# Mutational analysis of a nanobody against a stress-response A/B barrel protein

The target was a stress-response A/B barrel domain-containing protein from Bacteroidota.

Target sequence: MIKHIVMFKITDAENIDDRLNKALKMKSVFDNLIERIDTIRFYEVGINSGNSDSAYDLVINSSFNTWSDLETYVKHPEHQEAIKLNKHIQKVKAVIDYEI

Starting nanobody (numbered sequentially, not by an antibody scheme): QVQLQESGGGLVQAGGSLRLSCAASGRTDNLYSMAWFRQTPGKEREFVAAINRLLDRTLYADSVKGRLTISRGNAKNTVSLQMNVLKPDDTAVYYCAAVYRVGGGKERYWGQGTQVTVSS

Structure prediction before any mutation:
């Protein structure tokens, strides 16, 4: 089973409320992809509630049965559309993929 | 634990109709949505239709709109797929899927599949 964990840090927010609203918008776009993309086994989109200096704003915590299933997800039209809908939000991304 | 049971598959002539059913068991709450996917040999499994339990919202793949209808069944945690004006291209194994809320996330479970064969 493949864990695919993606974190985003929003870089263009004017204030804390704007930062939260942008994170919530990103969450709303990704939250239901499991309904349409068959290779997703587990999917969680979380908003940071911590206060660490190194904290990011949003996490996508997902799992897939195989590396091929992860690749199908990455290339899937519904996933690509979700990325497009959030393109206007400036952000940095971190990714980790590992087997369990 | 969570188990999905499909029924209603079979052989039908082009232009005909079938009704598929699926029941989810093993958990009594936190069911988020149910869906149908299909797979032909040598192709990837594709989305057909879904129904969301919160709002009875339905979603359809463009290829099936107007011909296939997903609905709740009368029994708890059941869905049906009414399939009309069937074409040879609708021949596939049809899989039921259920998505449950698990903590802050969502997890999908699959049925065993039921064969639908549309002859010309």
């Amino acid at each position: 089973m493949i864990k695919h964990i993606v974190m985003f840090k929003i870089t263009d927010a004017e204030n804390i409320d704007d930062r939260l609203n942008k994170a919530l918008k990103m969450k709303s776009v990704f939250d239901n992809l499991i309904e349409r993309i068959d290779t997703i086994r587990f999917y969680e989109v979380g908003i940071n509630s911590g206060n660490s200096d190194s904290a990011y704003d949003l996490v996508i915590n997902s799992s897939f049965n195989t590396w091929s299933d992860l690749e199908t997800y990455v290339k899937h039209p519904e996933h690509q559309e979700a990325i497009k809908l959030n393109k206007h939000i400036q952000k940095v991304k971190a990714v980790i993929d590992y087997e369990i | 634990q969570v188990q999905l049971q499909e029924s209603g598959g079979g052989l039908v002539q082009a232009g005909g109709s079938l009704r598929l059913s699926c029941a989810a068991s093993g958990r009594t709450d936190n069911l988020y949505s149910m869906a149908w996917f299909r797979q032909t040999p040598g192709k990837e499994r594709e989305f057909v239709a879904a129904i969301n339990r919160l709002l009875d919202r339905t979603l359809y793949a463009d290829s099936v709109k107007g011909r296939l209808t997903i609905s709740r069944g009368n029994a708890k945690n059941t869905v049906s797929l009414q399939m009309n004006v069937l074409k040879p291209d609708d021949t596939a194994v049809y899989y039921c899927a259920a998505v449950y809320r698990v903590g802050g996330g969502k997890e999908r479970y699959w049925g065993q599949g039921t064969q639908v064969t549309v002859s010309s």

All structures and outcomes below were computed rather than measured, and remain unverified predictions.

## Variant 1

The binder was mutated from K to W at position 106 in CDR3. K106 had hydrogen-bonded to target N32 and the D31 backbone, rested against I34 and paired backbones with Y43. The mutation was expected to leave affinity intact, and the starting design remained the template. W106 lay against target D31 and I34 and kept the Y43 pairing, suggesting that the lysine's side-chain hydrogen bonds were replaceable.

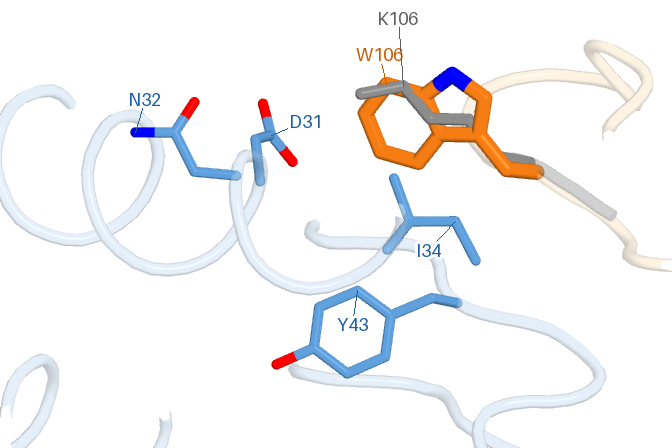
K to W at position 106 (old side chain gray, new orange), with target D31, N32, I34 and Y43 in blue. Dashes in these pictures mark polar contacts in a single prediction; the description keeps to bonds found in a majority of the models.

## Variant 2

E to W at position 107 replaced a CDR3 residue that only grazed target I34, R41 and F42. The mutation was predicted to strongly disfavor binding. No reliable complex emerged. The glutamate's sparse contacts did not explain this, although the bulky indole may not have fitted.

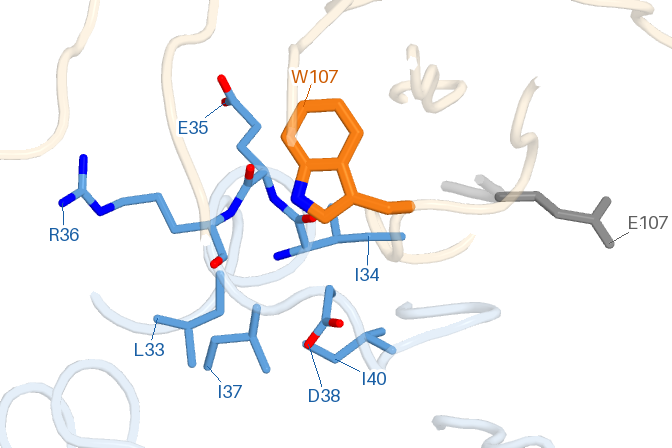
E to W at position 107, overlaid on the template's pose near target I34, I37, D38 and I40.

## Variant 3

R to F at position 53 in CDR2 was combined with V to I at position 99 in CDR3. R53 had no persistent target contact, while V99 touched target I34. The predicted consequence for complex formation was a gain, and this variant became the template.

I99 reached both I34 and E35 of the target, F53 remained unengaged, and binder E107 gained a salt bridge to target R41. The larger isoleucine plausibly filled the interface better, but neither mutation was tested alone.

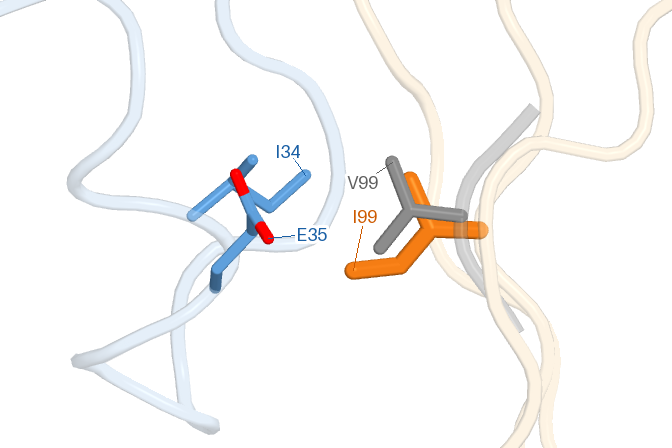
V to I at position 99, with target I34 and E35.

## Variant 4

CDR3 received G to H at position 105 and R to F at position 108. The G105 backbone had hydrogen-bonded to target E44. R108 had bonded to the target's I34 backbone, contacted D38 and paired backbones with R41. The mutations were expected to lower affinity sharply.

The binder shifted, with H105 against target F42 and F108 scarcely engaged. Backbone bonds to target R41, Y43 and E44 disappeared, suggesting that CDR3 had lost its alignment with that strand.

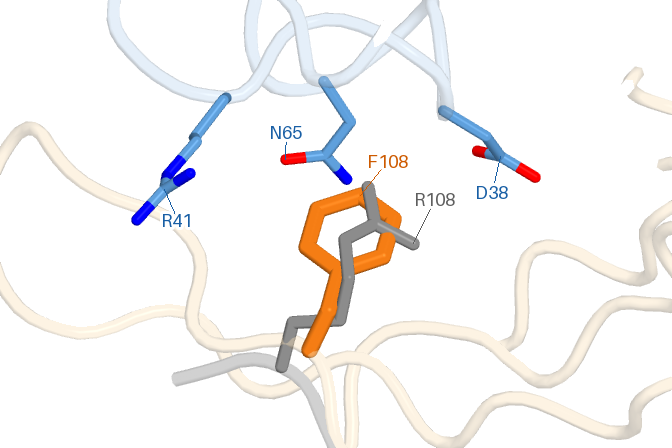
R to F at position 108, with the template overlaid on the new pose near target D38, R41 and N65.

## Variant 5

I to G at position 99 accompanied E to K at position 107. I99 had covered target I34 and E35, and E107 had formed a salt bridge with target R41. In the model, the pair strongly disfavored binding. G99 made no lasting contact, and K107 placed a positive charge beside target R41. Lost packing and repulsion may both have contributed.

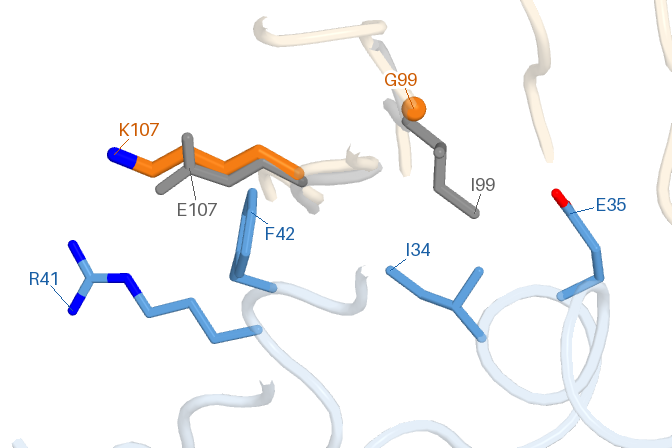
I to G at position 99 and E to K at position 107, with target I34, E35, R41 and F42.

## Variant 6

G to S at position 105 replaced the glycine whose backbone bonded to target E44. The computed result was a loss of affinity. S105 leaned on target F42 and E44, but binder positions 104 and 105 both lost their backbone bonds to E44, and the salt bridge to target R41 opened. Glycine probably allowed a loop shape that side chains hindered.

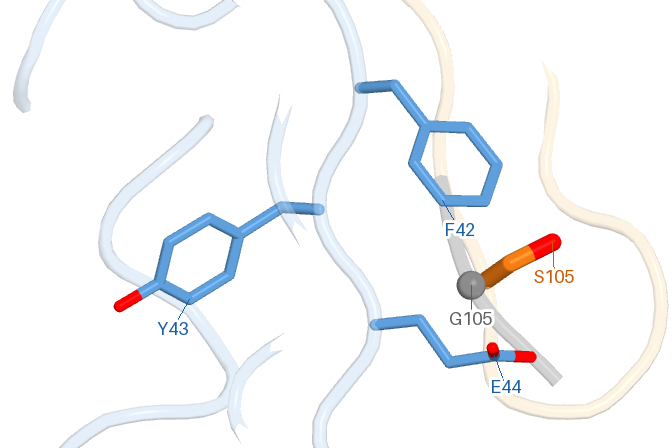
G to S at position 105, with target F42, Y43 and E44.

## Variant 7

Y to D at position 32 in CDR1 was paired with R to Y at position 108. Y32 had touched and hydrogen-bonded to target E35, while R108 engaged target I34, D38 and R41. Affinity was expected to fall steeply. The binder could not be placed reliably, perhaps because adding an acid and removing a base ill suited this acidic patch.

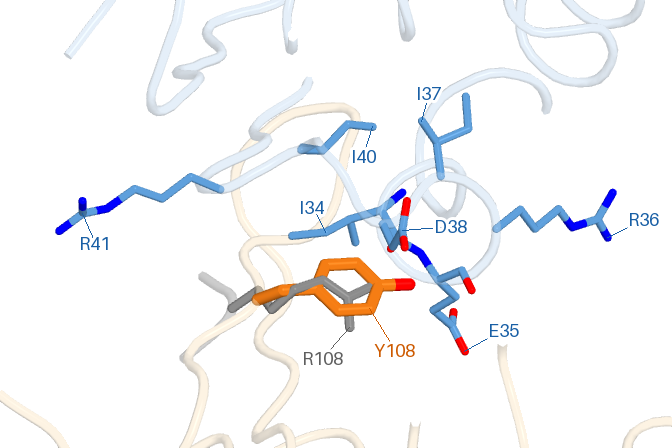
R to Y at position 108, overlaid on the template's pose near target I34, D38 and R41.

## Variant 8

R alone replaced the tyrosine that had bonded to and rested on target E35. This mutation, Y to R at position 32, was predicted to disfavor binding. R32 only brushed target N32 and E35, so a complementary charge apparently could not substitute for the ring's fit.

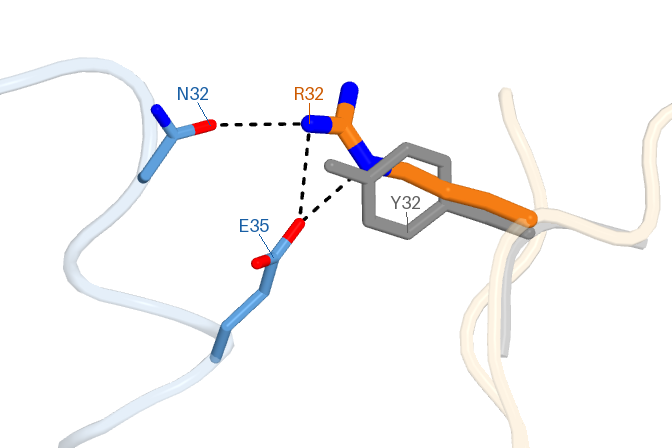
Y to R at position 32, with target N32 and E35.

## Variant 9

K to M at position 106 was combined with R to T at position 108. K106 had contacted target I34 and Y43, and R108 target I34, D38 and R41. The predicted effect on complex formation was a large loss. No dependable pose was obtained. Because tryptophan had been tolerated at 106, position 108 was the likelier cause, although it was not isolated.

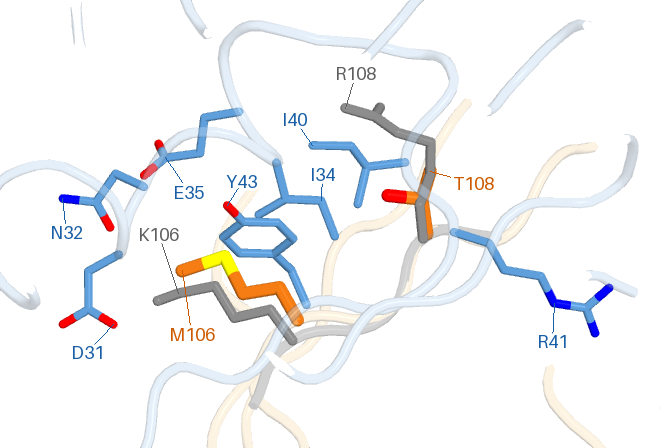
K to M at position 106 and R to T at position 108, overlaid on the template's pose near target D31, I34, R41 and Y43.

## Variant 10

R to K at position 108 exchanged the arginine that bonded to the target's I34 and R41 backbones and lay against D38. The mutation was expected to raise affinity, and this variant became the template.

K108 kept the R41 pairing and hydrogen-bonded to the backbones of target I34, I37, D38 and I40. Binder S33 took over from Y32 in bonding to target E35, and the salt bridge to target R41 was lost. The compact ammonium group may have better suited the carbonyls at the helix end, although arginine had reached the same ones in the starting design.

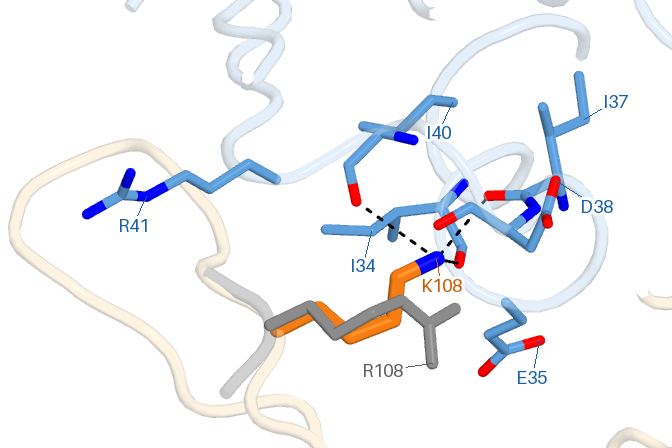
R to K at position 108, with target I34, I37, D38, I40 and R41.

## Variant 11

L to V at position 59 in CDR2 accompanied I to S at position 99. L59 had rested on target R36, and I99 on target I34 and E35. Together they were predicted to strongly disfavor binding. V59 lost its contact and S99 hardly reached target I34, suggesting that the shorter side chains left the helix poorly covered.

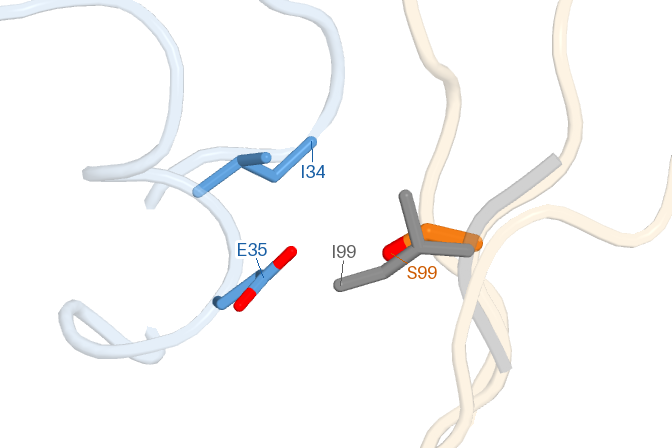
I to S at position 99, with target I34 and E35.

## Variant 12

I to Y at position 99 was combined with K to V at position 106. I99 had contacted target I34 and E35. In this template, K106 made a salt bridge and hydrogen bond to target D31 besides engaging I34 and Y43. The computed consequence for binding was a large loss.

Y99 retained isoleucine's partners, but V106 did not engage target D31, and CDR1 lost its bonds to target N32 and E35. The larger ring may have displaced CDR1, though valine's share could not be separated.

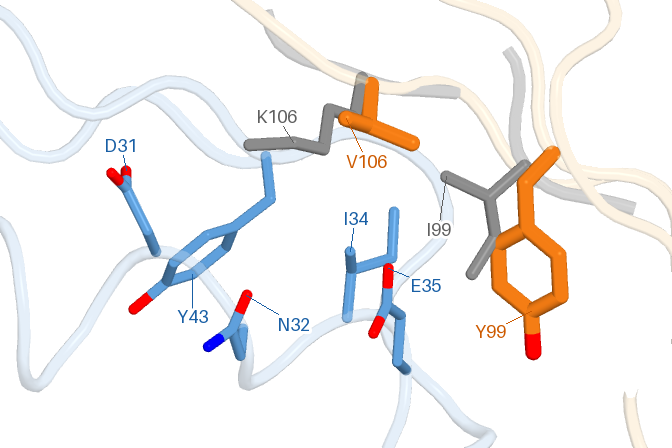
I to Y at position 99 and K to V at position 106, with target D31, I34, E35 and Y43.

## Variant 13

Y to R at position 32 was paired with G to P at position 105. Y32 had hydrogen-bonded to target N32, while G105 skimmed target F42, Y43 and E44. Affinity was expected to drop greatly. No convincing complex was found. Proline may have distorted CDR3, compounding the arginine penalty seen on the previous template.

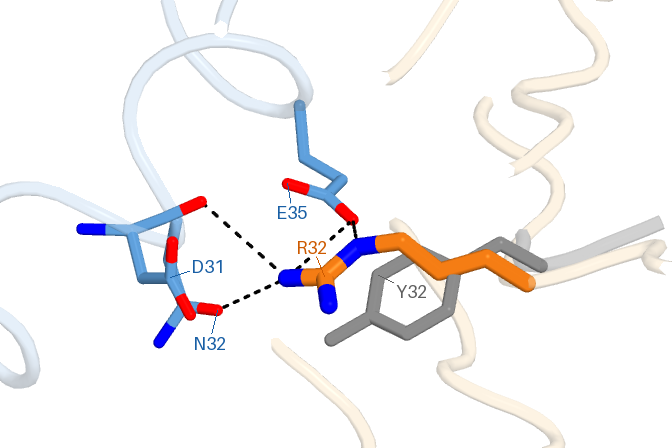
Y to R at position 32, with target D31, N32 and E35.

## Variant 14

K to L at position 108 replaced the lysine bonded to the backbones of target I34, I37, D38, I40 and R41. In the model, this strongly disfavored binding. The binder's placement became uncertain, probably because leucine offered the target's carbonyls neither charge nor side-chain hydrogen bonds.

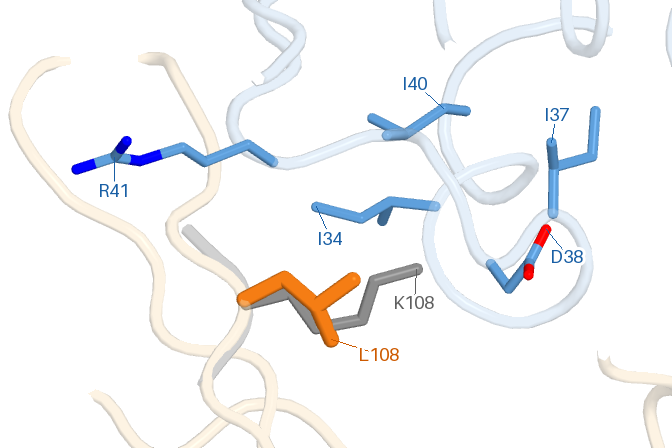
K to L at position 108, overlaid on the template's pose near target I34, I37, D38, I40 and R41.

## Variant 15

S to R at position 33 in CDR1 accompanied R to D at position 57 in CDR2. Both original residues had engaged target E35, S33 by a hydrogen bond and R57 by a salt bridge. The predicted result was a large loss of affinity. R33 formed its own bridge to target E35, but D57 disengaged and bonds to target D31, N32 and D38 were lost. The relocated charge apparently did not compensate.

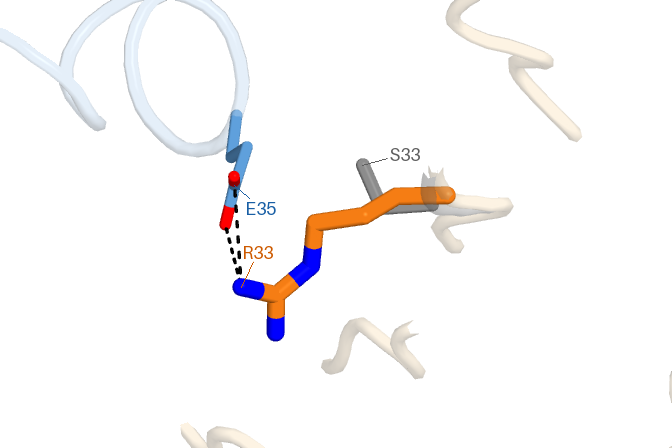
S to R at position 33, with target E35.

## Variant 16

K to R at position 106 exchanged the lysine contacting target D31, I34 and Y43. Affinity was expected to remain about the same, and the template was retained. R106 lost the bond to the target's D31 backbone but preserved the salt bridge, packing and backbone pairing, which presumably sufficed.

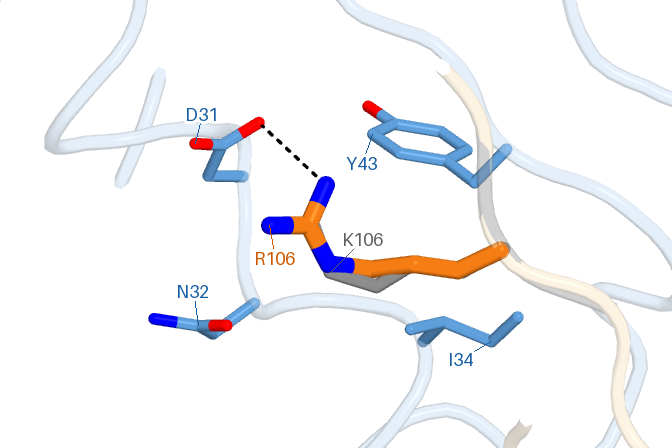
K to R at position 106, with target D31, N32, I34 and Y43.

## Variant 17

A to G at position 35 in CDR1 removed a methyl group from a residue in marginal contact with target E35. Its predicted influence on binding was neutral, and the mutation was not kept. G35 made no persistent contact, suggesting that the alanine had contributed little.

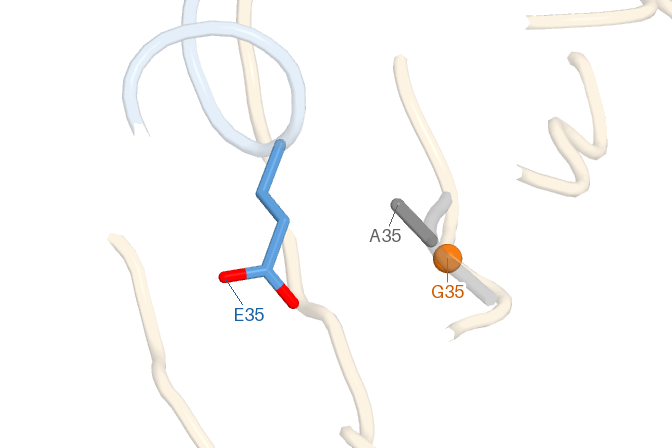
A to G at position 35, with target E35.

## Final design and target preferences

Variant 10 was the best design overall, carrying R to F at position 53, V to I at position 99 and R to K at position 108. Its interface was confidently modelled, and its predicted binding was far better than that of the starting nanobody.

Final sequence: QVQLQESGGGLVQAGGSLRLSCAASGRTDNLYSMAWFRQTPGKEREFVAAINFLLDRTLYADSVKGRLTISRGNAKNTVSLQMNVLKPDDTAVYYCAAIYRVGGGKEKYWGQGTQVTVSS

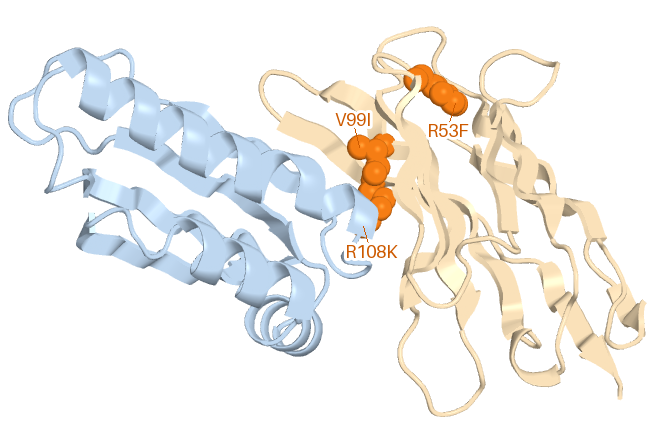
The final complex, with the target pale blue, the binder pale orange and the mutated side chains as orange spheres.

The predictions favored a cationic hydrogen-bond donor at binder position 108, preferably lysine, facing the backbone carbonyls of target I34, I37, D38 and I40. They also favored a medium-sized aliphatic residue at 99 against target I34, glycine at 105, and CDR3 backbone pairing with target R41 and Y43. Binder position 106 accepted lysine, arginine or tryptophan.

Around this core, the favored design placed binder Y32 at target N32, and binder S33 and R57 at target E35. Binder F37, F47 and L59 covered target R36, while binder R45 and W110 engaged target D38.

The predictions argued against uncharged residues at binder position 108, side chains at 105, tryptophan at 107 and arginine at 32. Very small or aromatic residues at 99, lysine at 107, valine at 59 and aspartate at 57 also appeared unfavorable, but were tested only alongside other mutations.